# Fitting a minibinder to Epiphycan-like isoform X1

How does a small protein grip a surface that is part oily and part charged? This site on Epiphycan-like isoform X1, from Clupeocephala, sets valine and isoleucine near a serine, a histidine and a pair of aspartates. A binder has to cover the hydrocarbon while compensating any polar groups it separates from water.

Target sequence: MPSCLLCVCISGSVHCDDSDLTQIPPLPKETKHFYARFNKITEVRATDFININLLKQIDLSGNQTGKVNEDAFRSLLQLQDLMLADNNIYALPELPATLKHIDVGNNQLRSSGMHAEAFKNNNIQSMSQDTICNTQDKNKLPYFPQIVCICSHCQ

Starting minibinder, 76 residues: MSEEKKSYRVKVSPVESDDPDLEGKYRVTISDKRTGRELNNVIVSREEAFEAGKKFLEKGAKYVGEVPDELKKYLQ

Folding the sequences together gives this model.
Amino acid sequence: MPSCLLCVCISGSVHCDDSDLTQIPPLPKETKHFYARFNKITEVRATDFININLLKQIDLSGNQTGKVNEDAFRSLLQLQDLMLADNNIYALPELPATLKHIDVGNNQLRSSGMHAEAFKNNNIQSMSQDTICNTQDKNKLPYFPQIVCICSHCQ
Amino acid sequence: MSEEKKSYRVKVSPVESDDPDLEGKYRVTISDKRTGRELNNVIVSREEAFEAGKKFLEKGAKYVGEVPDELKKYLQ
């Protein structure tokens, strides 16, 4: 079902919060902002964002997402914000170099799911405190000089 | 329809500007009900603005301020 039938589309934004979605719907090619919080989406497929090249922000927080395909974000060369908090994610794919802000707090990530390759060649400026603190071995995370908050020291 | 299922607040208002390119245009403001954060603020045609307002209200969004007559039938 096309997203603009299930969601409210206006001026490059697709607003799908609280829409009982079980999968990411087909998006208009011009989509710049995609909000689909508090749905029942179980995976991000390789095809979900193909040819949606103007995407700047994706918010899938509060879903049931476990699997994020390795190629899900590969073509998103304008993506700046990726919010995936409150899901069941166990591994991240390679993140695009344009990404500035990521939130994967309250997921199933371990040090094995936080591969250095996912953060290679990016300029991430902020990461949620829960993202950093939920990794079993914080010493193996890539250094992010713009992130000043670590677990027990973010008061 | 439960207030607790509404994720959005919506407002549709005429643009007040001396710019002739904006005459007759409307501003649609979408914010996060839970945090109050502005999610979208766009200037569009009157028709687009009221269609978006209708759709948000049909999905249970809360309207901000006095509801225009055109949107009153979509409340609840």

All structures and outcomes here are computed, so a prediction rather than an experiment settles each answer. Each step makes substitutions in the binder and compares the result with the reference, the best design so far.

## Step 1: Arg34Met/Phe56Tyr

Q: Loop residue Arg34 rests on target Phe38, and Phe56, in the first helix, covers target Val8 and His15. Does Arg34Met/Phe56Tyr affect binding at all?

A: Yes, it greatly weakens predicted binding, and no reliable bound structure emerges. The added hydroxyl may be awkward to bury, though losing the arginine could also matter.

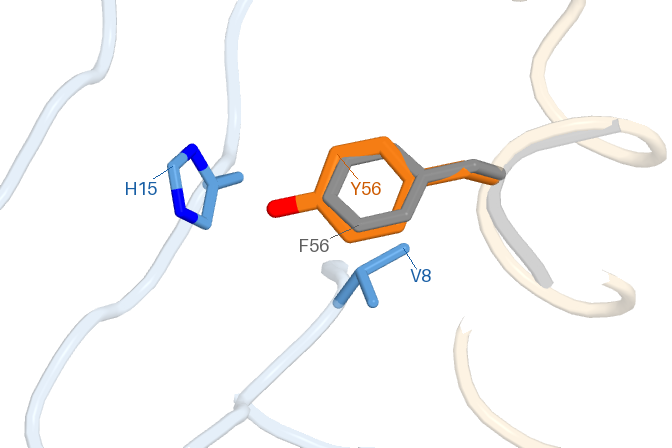
Phe56Tyr overlaid on the reference pose, with the old side chain gray, the new one orange, and target Val8 and His15 blue. Throughout, dashed lines are the polar contacts of just the one model drawn; the discussion ignores those that don't recur across predictions.

## Step 2: Lys55Met/Lys59Tyr

Q: Both helix lysines touch target Val8, and Lys59 hydrogen-bonds to the target's Ser19 and Leu6 backbone. How would Lys55Met/Lys59Tyr change the interaction?

A: It would weaken it sharply, the prediction says, leaving the binder's placement uncertain. Tyrosine probably cannot reproduce lysine's flexible reach to two polar partners.

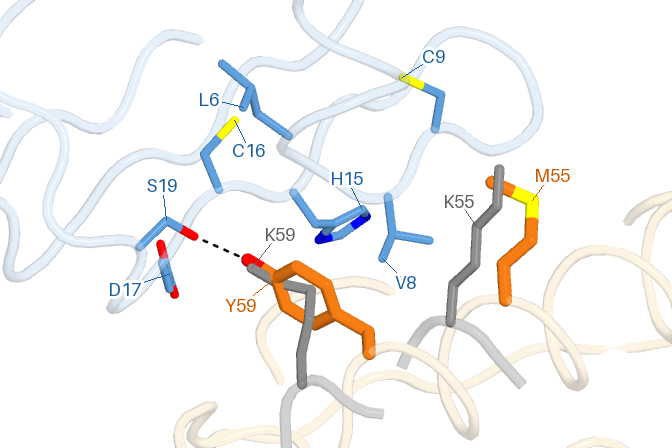
Lys55Met/Lys59Tyr with target Leu6, Val8 and Ser19.

## Step 3: Ser7Ala/Asn40His/Leu71Ile/Gln76Arg

Q: Loop residue Ser7 touches target Asp17 and hydrogen-bonds to Asp18; strand residue Asn40 bonds to target Ser13 and His15. The other two lack steady contacts. How does this variant compare with the reference?

A: It is predicted to bind more weakly. Ala7 touches both aspartates without the hydrogen bond, while His40 keeps target Ser13 and meets His33 but loses His15. The missing bonds are a plausible cause.

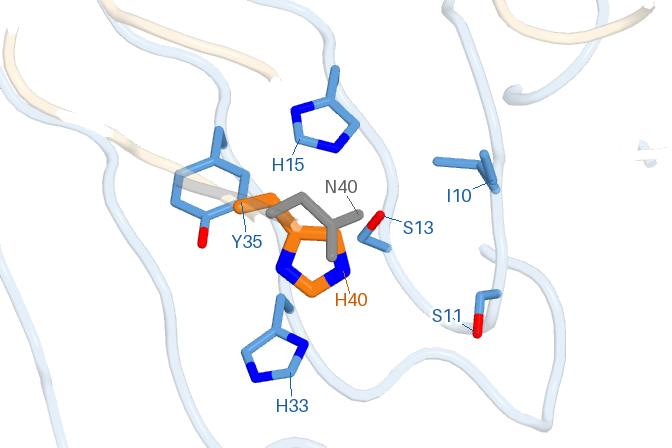
Asn40His with target Ser13, His15 and His33.

## Step 4: Tyr8Glu/Arg34Ile/Glu48Arg/Phe56Ile

Q: Tyr8, on the first strand, lies against target His15 and Asp17, bonding to Asp17 and nearby backbone. Arg34 meets target Phe38, Glu48 grazes target Ile10, and Phe56 covers target Val8 and His15. Should we expect binding to stay intact?

A: No, expect a large change for the worse, with no dependable model of the complex. Removing two rings and placing glutamate near an aspartate both look costly.

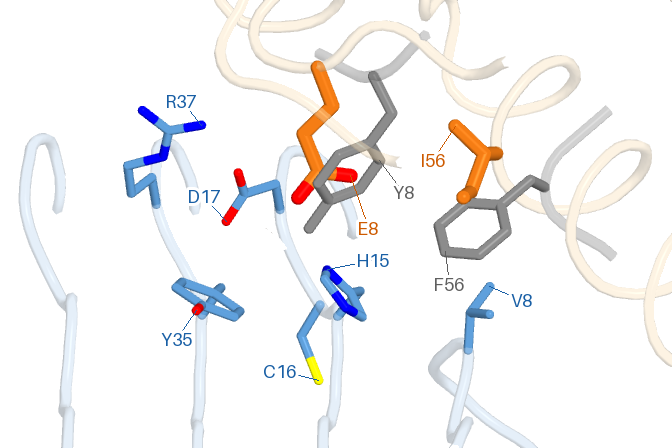
Tyr8Glu/Phe56Ile with target Val8, His15 and Asp17.

## Step 5: Asn40Ser/Ala52Glu/Lys55Leu/Phe56Tyr

Q: Asn40 bonds to target Ser13 and His15, while the three helix residues cover target Ile10, Val8 and His15. Would this variant bind less well?

A: Yes, far less well in the prediction, which cannot settle its position. One suspect is the charge introduced beside the target's oily Ile10.

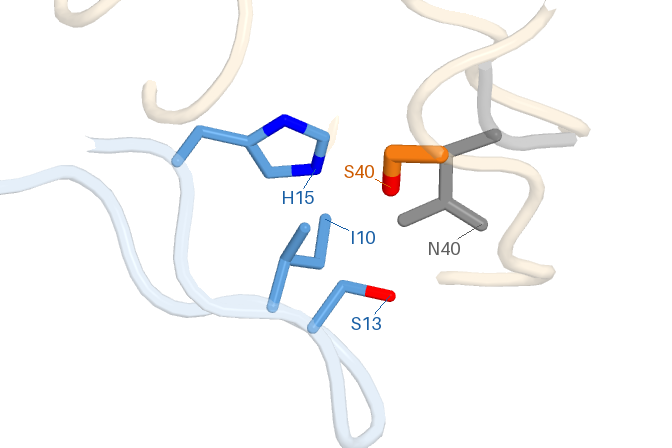
Asn40Ser overlaid on the reference pose, with target Ile10, Ser13 and His15.

## Step 6: Lys55Leu/Phe56Tyr

Q: These neighbours share target Val8, and Phe56 also meets target His15. Does this pair alone do anything to binding?

A: Yes, modelled binding falls steeply, and the new contacts are unresolved. Phe56Tyr recurs in three poor variants, suggesting an unwelcome hydroxyl, although none isolates it.

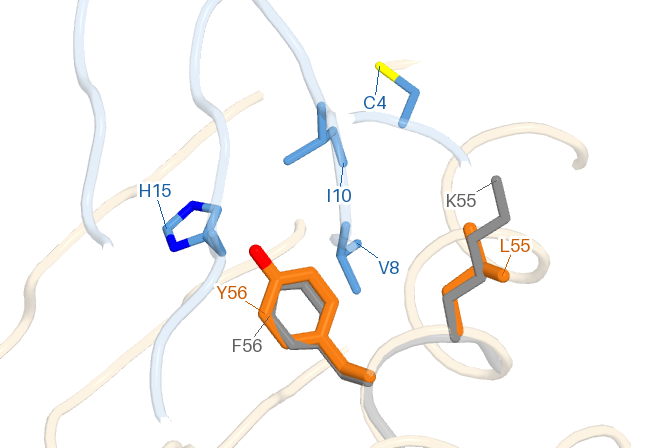
Lys55Leu/Phe56Tyr overlaid on the reference pose, with target Val8, Ile10 and His15.

## Step 7: Phe56Met/Lys59Tyr

Q: Phe56 and Lys59 both lean on target Val8, with the lysine bonding to target Leu6 and Ser19. How would replacing them change the interaction?

A: It would be much weaker, by prediction, with no trustworthy bound arrangement. Methionine is hydrophobic but may be a poor stand-in for a flat ring, and the lysine's amine disappears too.

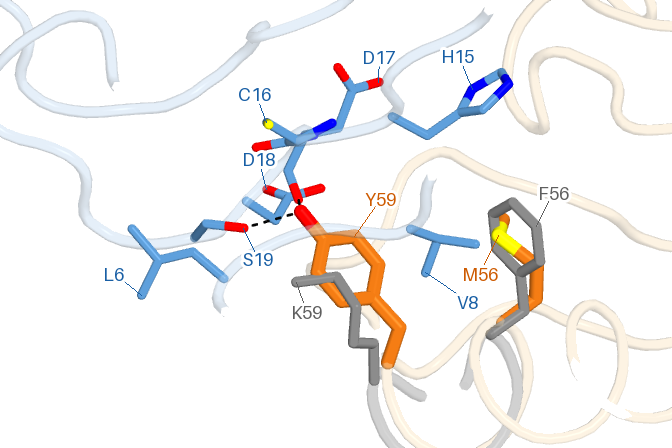
Phe56Met/Lys59Tyr with target Leu6, Val8, His15 and Ser19.

## Step 8: Ile30Val/Lys33Arg/Asn40Thr/Lys62Glu

Q: On the strands, Ile30 touches target His15, and Asn40 bonds to target Ser13 and His15. Neither loop lysine makes steady contact. How does this variant bind compared with the reference?

A: More tightly, as computed, and it becomes the reference. Val30 and Thr40 keep their predecessors' contacts, while Arg33 and Glu62 gain none. Ser7 adds a bond to target Asp17, and Leu39 now touches target His15. Compact, beta-branched residues suit strands and may seat this sheet better, but no single substitution can take the credit.

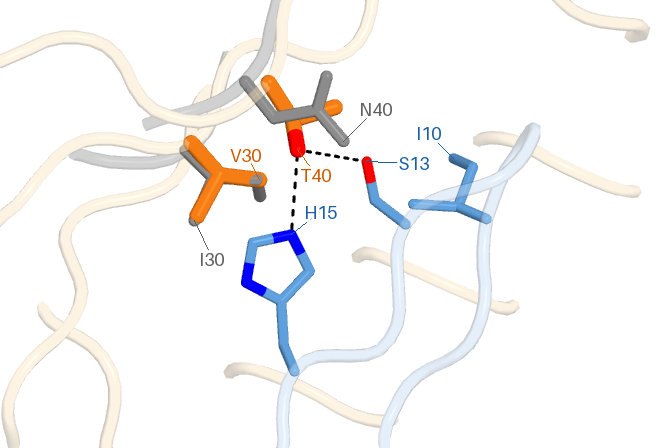
Ile30Val/Asn40Thr with target Ile10, Ser13 and His15.

## Step 9: Lys6Ser/Ser7Gly

Q: Lys6 rests against target Asp18, and Ser7 bonds to target Asp17 and Asp18. Should we expect Lys6Ser/Ser7Gly to leave binding intact or change it?

A: Leave it about intact, according to the prediction, and the reference stays. Ser6 only brushes target Asp18, but Gly7 retains the backbone hydrogen bond to it, which may be enough here.

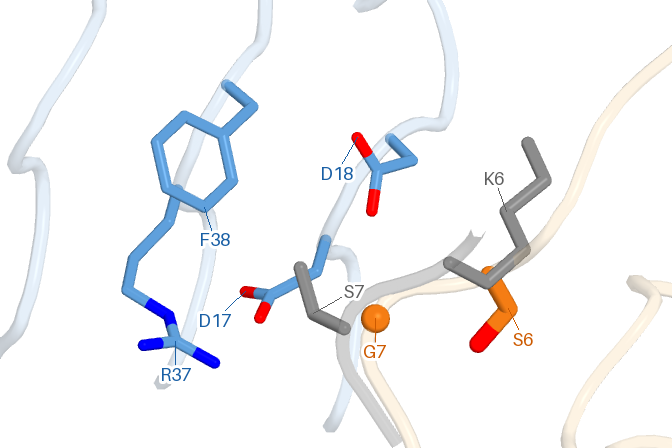
Lys6Ser/Ser7Gly with target Asp17 and Asp18.

## Step 10: Tyr8Phe/Leu39Val

Q: Tyr8 bonds to the target's Asp17 side chain and Cys16 and Asp17 backbone. Leu39, on the third strand, meets target His15 and Tyr35. Would Tyr8Phe/Leu39Val bind less well?

A: Yes, predicted binding is far weaker. Phe8 keeps the packing but loses those hydrogen bonds, and Thr40 lets go of target Ser13. Since Val39 retains its partners, the missing tyrosine hydroxyl is the likelier cause.

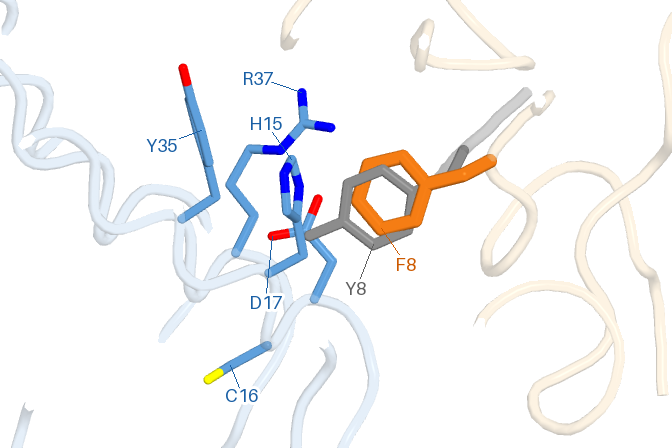
Tyr8Phe with target His15, Cys16 and Asp17.

## Step 11: Val30Glu/Arg34Glu/Val44Thr/Lys59Glu

Q: Val30 touches target His15, Arg34 grazes target Phe38, Val44 covers target Ile10, and Lys59 bonds to target Leu6 and Ser19. Do these substitutions affect binding?

A: Yes, computed binding drops heavily, without a convincing complex. Polar groups probably suit the valine sites poorly, and charged glutamate cannot donate lysine's hydrogen bonds.

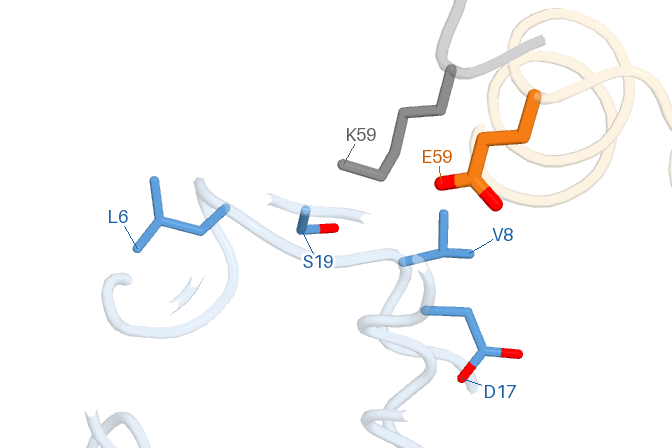
Lys59Glu with target Leu6, Asp17 and Ser19.

## Step 12: Tyr8His/Arg37Lys/Lys55Ile/Phe56Gln

Q: Tyr8 engages target His15 through Asp17, binder Arg37 skims target Gln57, and Lys55 and Phe56 share target Val8. How would this set change the interaction?

A: It is expected to weaken it greatly, and the geometry is uncertain. Histidine may fall short of tyrosine's partners, while glutamine offers little hydrophobic cover.

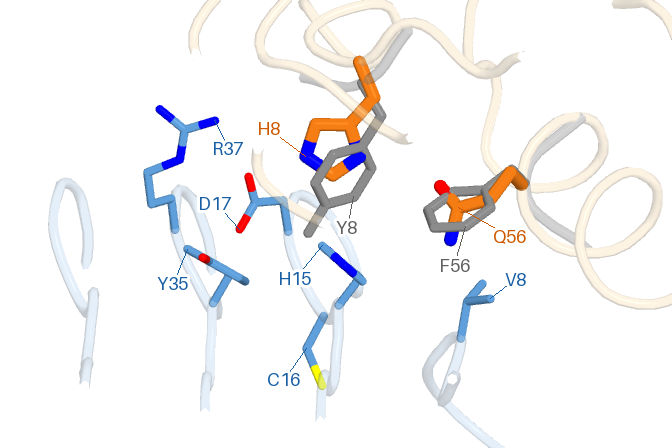
Tyr8His/Phe56Gln overlaid on the reference pose, with target Val8, His15 and Asp17.

## Step 13: Lys6Glu/Lys11Ile/Val30Ile/Glu58Arg

Q: Lys6 meets target Asp18 and Val30 meets target His15, while Lys11 and Glu58 have no lasting target partners. How does this variant compare?

A: Its modelled binding is weaker than the reference's. Ile30 still touches target His15, but Glu6 brings negative charge near target Asp18. Ser7 loses its bond to target Asp17, and Lys59 its bond to target Ser19. Repulsion plausibly contributes.

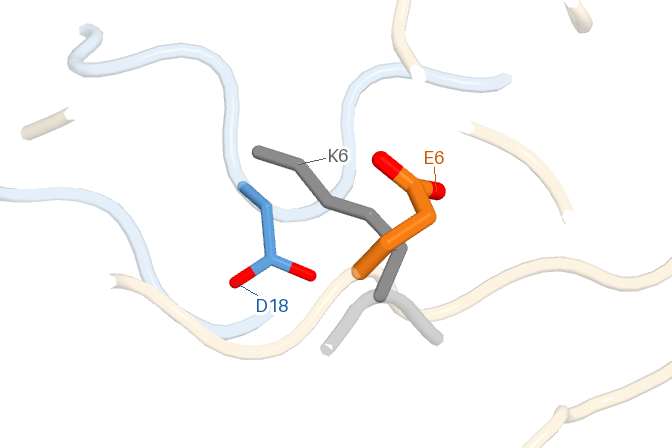
Lys6Glu with target Asp18.

## Step 14: Thr40Phe/Phe56Asn

Q: Thr40 bonds to target Ser13 and His15, and Phe56 covers target Val8 and His15. Should we expect Thr40Phe/Phe56Asn to change binding?

A: Yes, much for the worse, with no clear placement predicted. The chemistry seems reversed, putting a bulky ring at a hydrogen-bonding site and a small amide at a packing site.

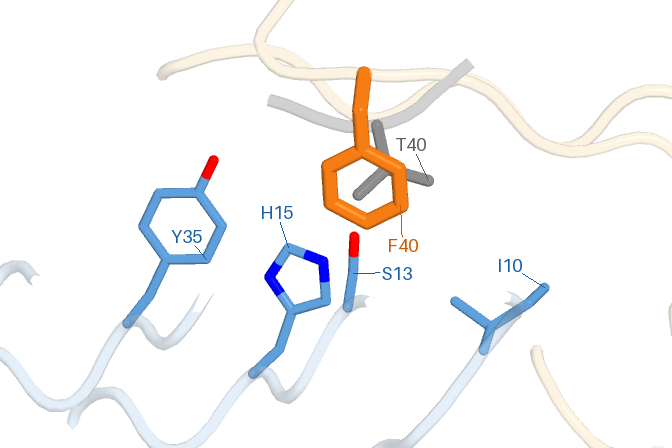
Thr40Phe overlaid on the reference pose, with target Ser13 and His15.

## Step 15: Val30Met/Leu39Gln

Q: Both residues touch target His15, and Leu39 also holds target Tyr35 through packing and a backbone hydrogen bond. Would Val30Met/Leu39Gln bind less well?

A: Yes, far less well, as modelled. Met30 still meets target His15, but Gln39 keeps only its packing against target Tyr35. Ser7 loses target Asp17, and Tyr8 leaves target His15, suggesting that the disturbance spreads around the histidine.

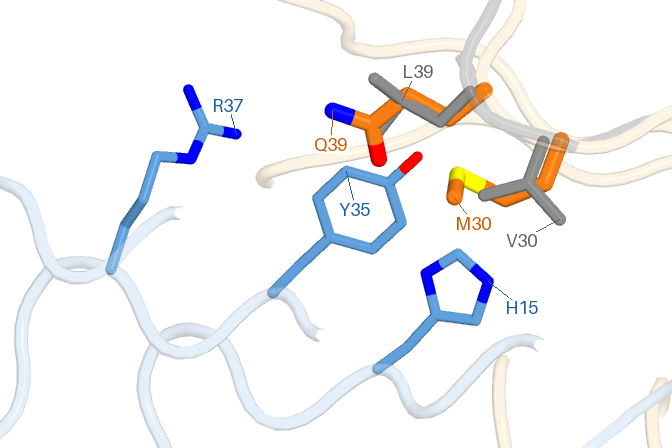
Val30Met/Leu39Gln with target His15 and Tyr35.

## Step 16: Glu4Lys/Lys6Ser

Q: In the opening loop, Glu4 has no steady target partner and Lys6 rests on target Asp18. Does Glu4Lys/Lys6Ser do anything to binding?

A: Yes, it strengthens predicted binding and is carried forward. Lys4 makes no stable contact, and Ser6 just grazes target Asp18. Ser7 shifts its packing from target Asp17 to Phe38, while Lys59 loses target Ser19. These contacts do not clearly explain the gain, though removing an acid might ease longer-range repulsion.

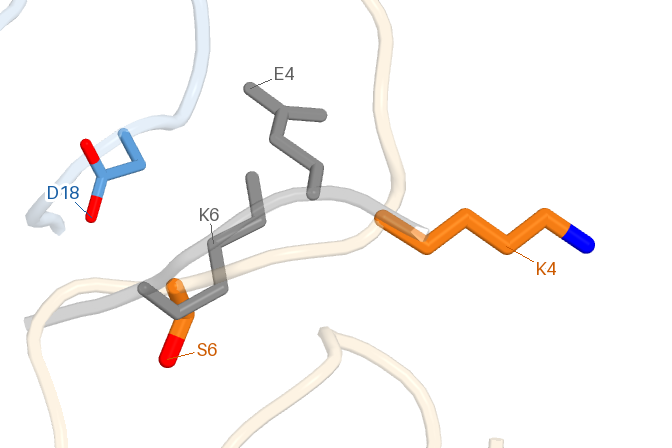
Glu4Lys/Lys6Ser with target Asp18.

## Step 17: Ser7Gly/Arg37Gln/Val42Leu/Phe56Leu

Q: Ser7 bonds to target Asp17 and Asp18, and binder Arg37 pairs with target Asp59. Val42 touches target Ile10 and Ser11, and Phe56 target Val8 and His15. How would these substitutions change the interaction?

A: They would greatly weaken it, by prediction. Gly7 keeps only its backbone bond, Gln37 disengages, Leu42 loses target Ser11 and Leu56 loses target His15. Val44 also leaves target Ile10. Since Ser7Gly is tolerated in step 9, the other substitutions seem likelier causes.

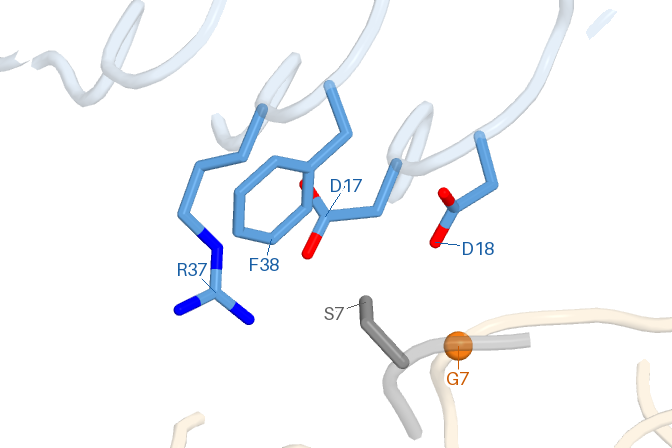
Ser7Gly with target Asp17, Asp18 and Phe38.

## Step 18: Ser6Gly/Tyr8Arg/Val28Ile/Glu48Asp

Q: Ser6 brushes target Asp18, Tyr8 bonds to target His15 through Asp17, Val28 touches target Ile10, and Glu48 lacks steady contact. How does this variant compare with the reference?

A: It is predicted to bind more weakly. Gly6 disengages, while Ile28 keeps target Ile10 and Asp48 grazes it. Arg8 forms a salt bridge with target Asp17 but loses the bonds to the target backbone and approaches target Arg37. Those costs may outweigh the new ion pair.

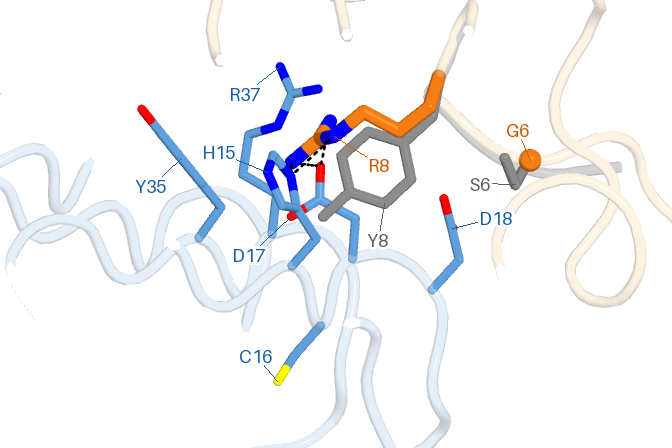
Ser6Gly/Tyr8Arg with target Asp17, Asp18 and Arg37.

## What this target wants

The best design combines steps 8 and 16, carrying Glu4Lys/Lys6Ser/Ile30Val/Lys33Arg/Asn40Thr/Lys62Glu, and is predicted to bind far better than the start.

Final sequence: MSEKKSSYRVKVSPVESDDPDLEGKYRVTVSDRRTGRELTNVIVSREEAFEAGKKFLEKGAEYVGEVPDELKKYLQ

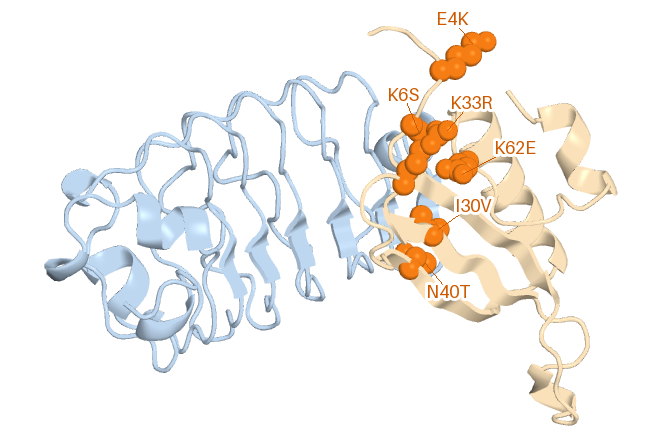
The final complex, with the target pale blue, the binder pale orange and side chains that differ from the start as orange spheres.

The predictions favor surrounding target His15 with complementary side chains: compact valine at binder position 30, hydrophobic leucine at 39, hydrogen-bonding threonine at 40 and phenylalanine at 56. Tyrosine at 8 supplies both a ring for packing and a hydroxyl for the adjoining acidic loop, which Ser7 also engages.

Around this centre, binder valines 28, 42 and 44 cover target Ile10. Lys55 and Lys59 lie against target Val8, with Lys59 bonding to the target's Leu6 backbone. Salt bridges join binder Asp32 to target Arg37 and binder Arg37 to target Asp59.

Because the substitutions come in groups, individual preferences remain inferences. Still, the predictions argue against replacing Tyr8 or Phe56, putting bulky residues at 30 or 40, making the hydrophobic contacts polar, or bringing acids near the target's aspartates.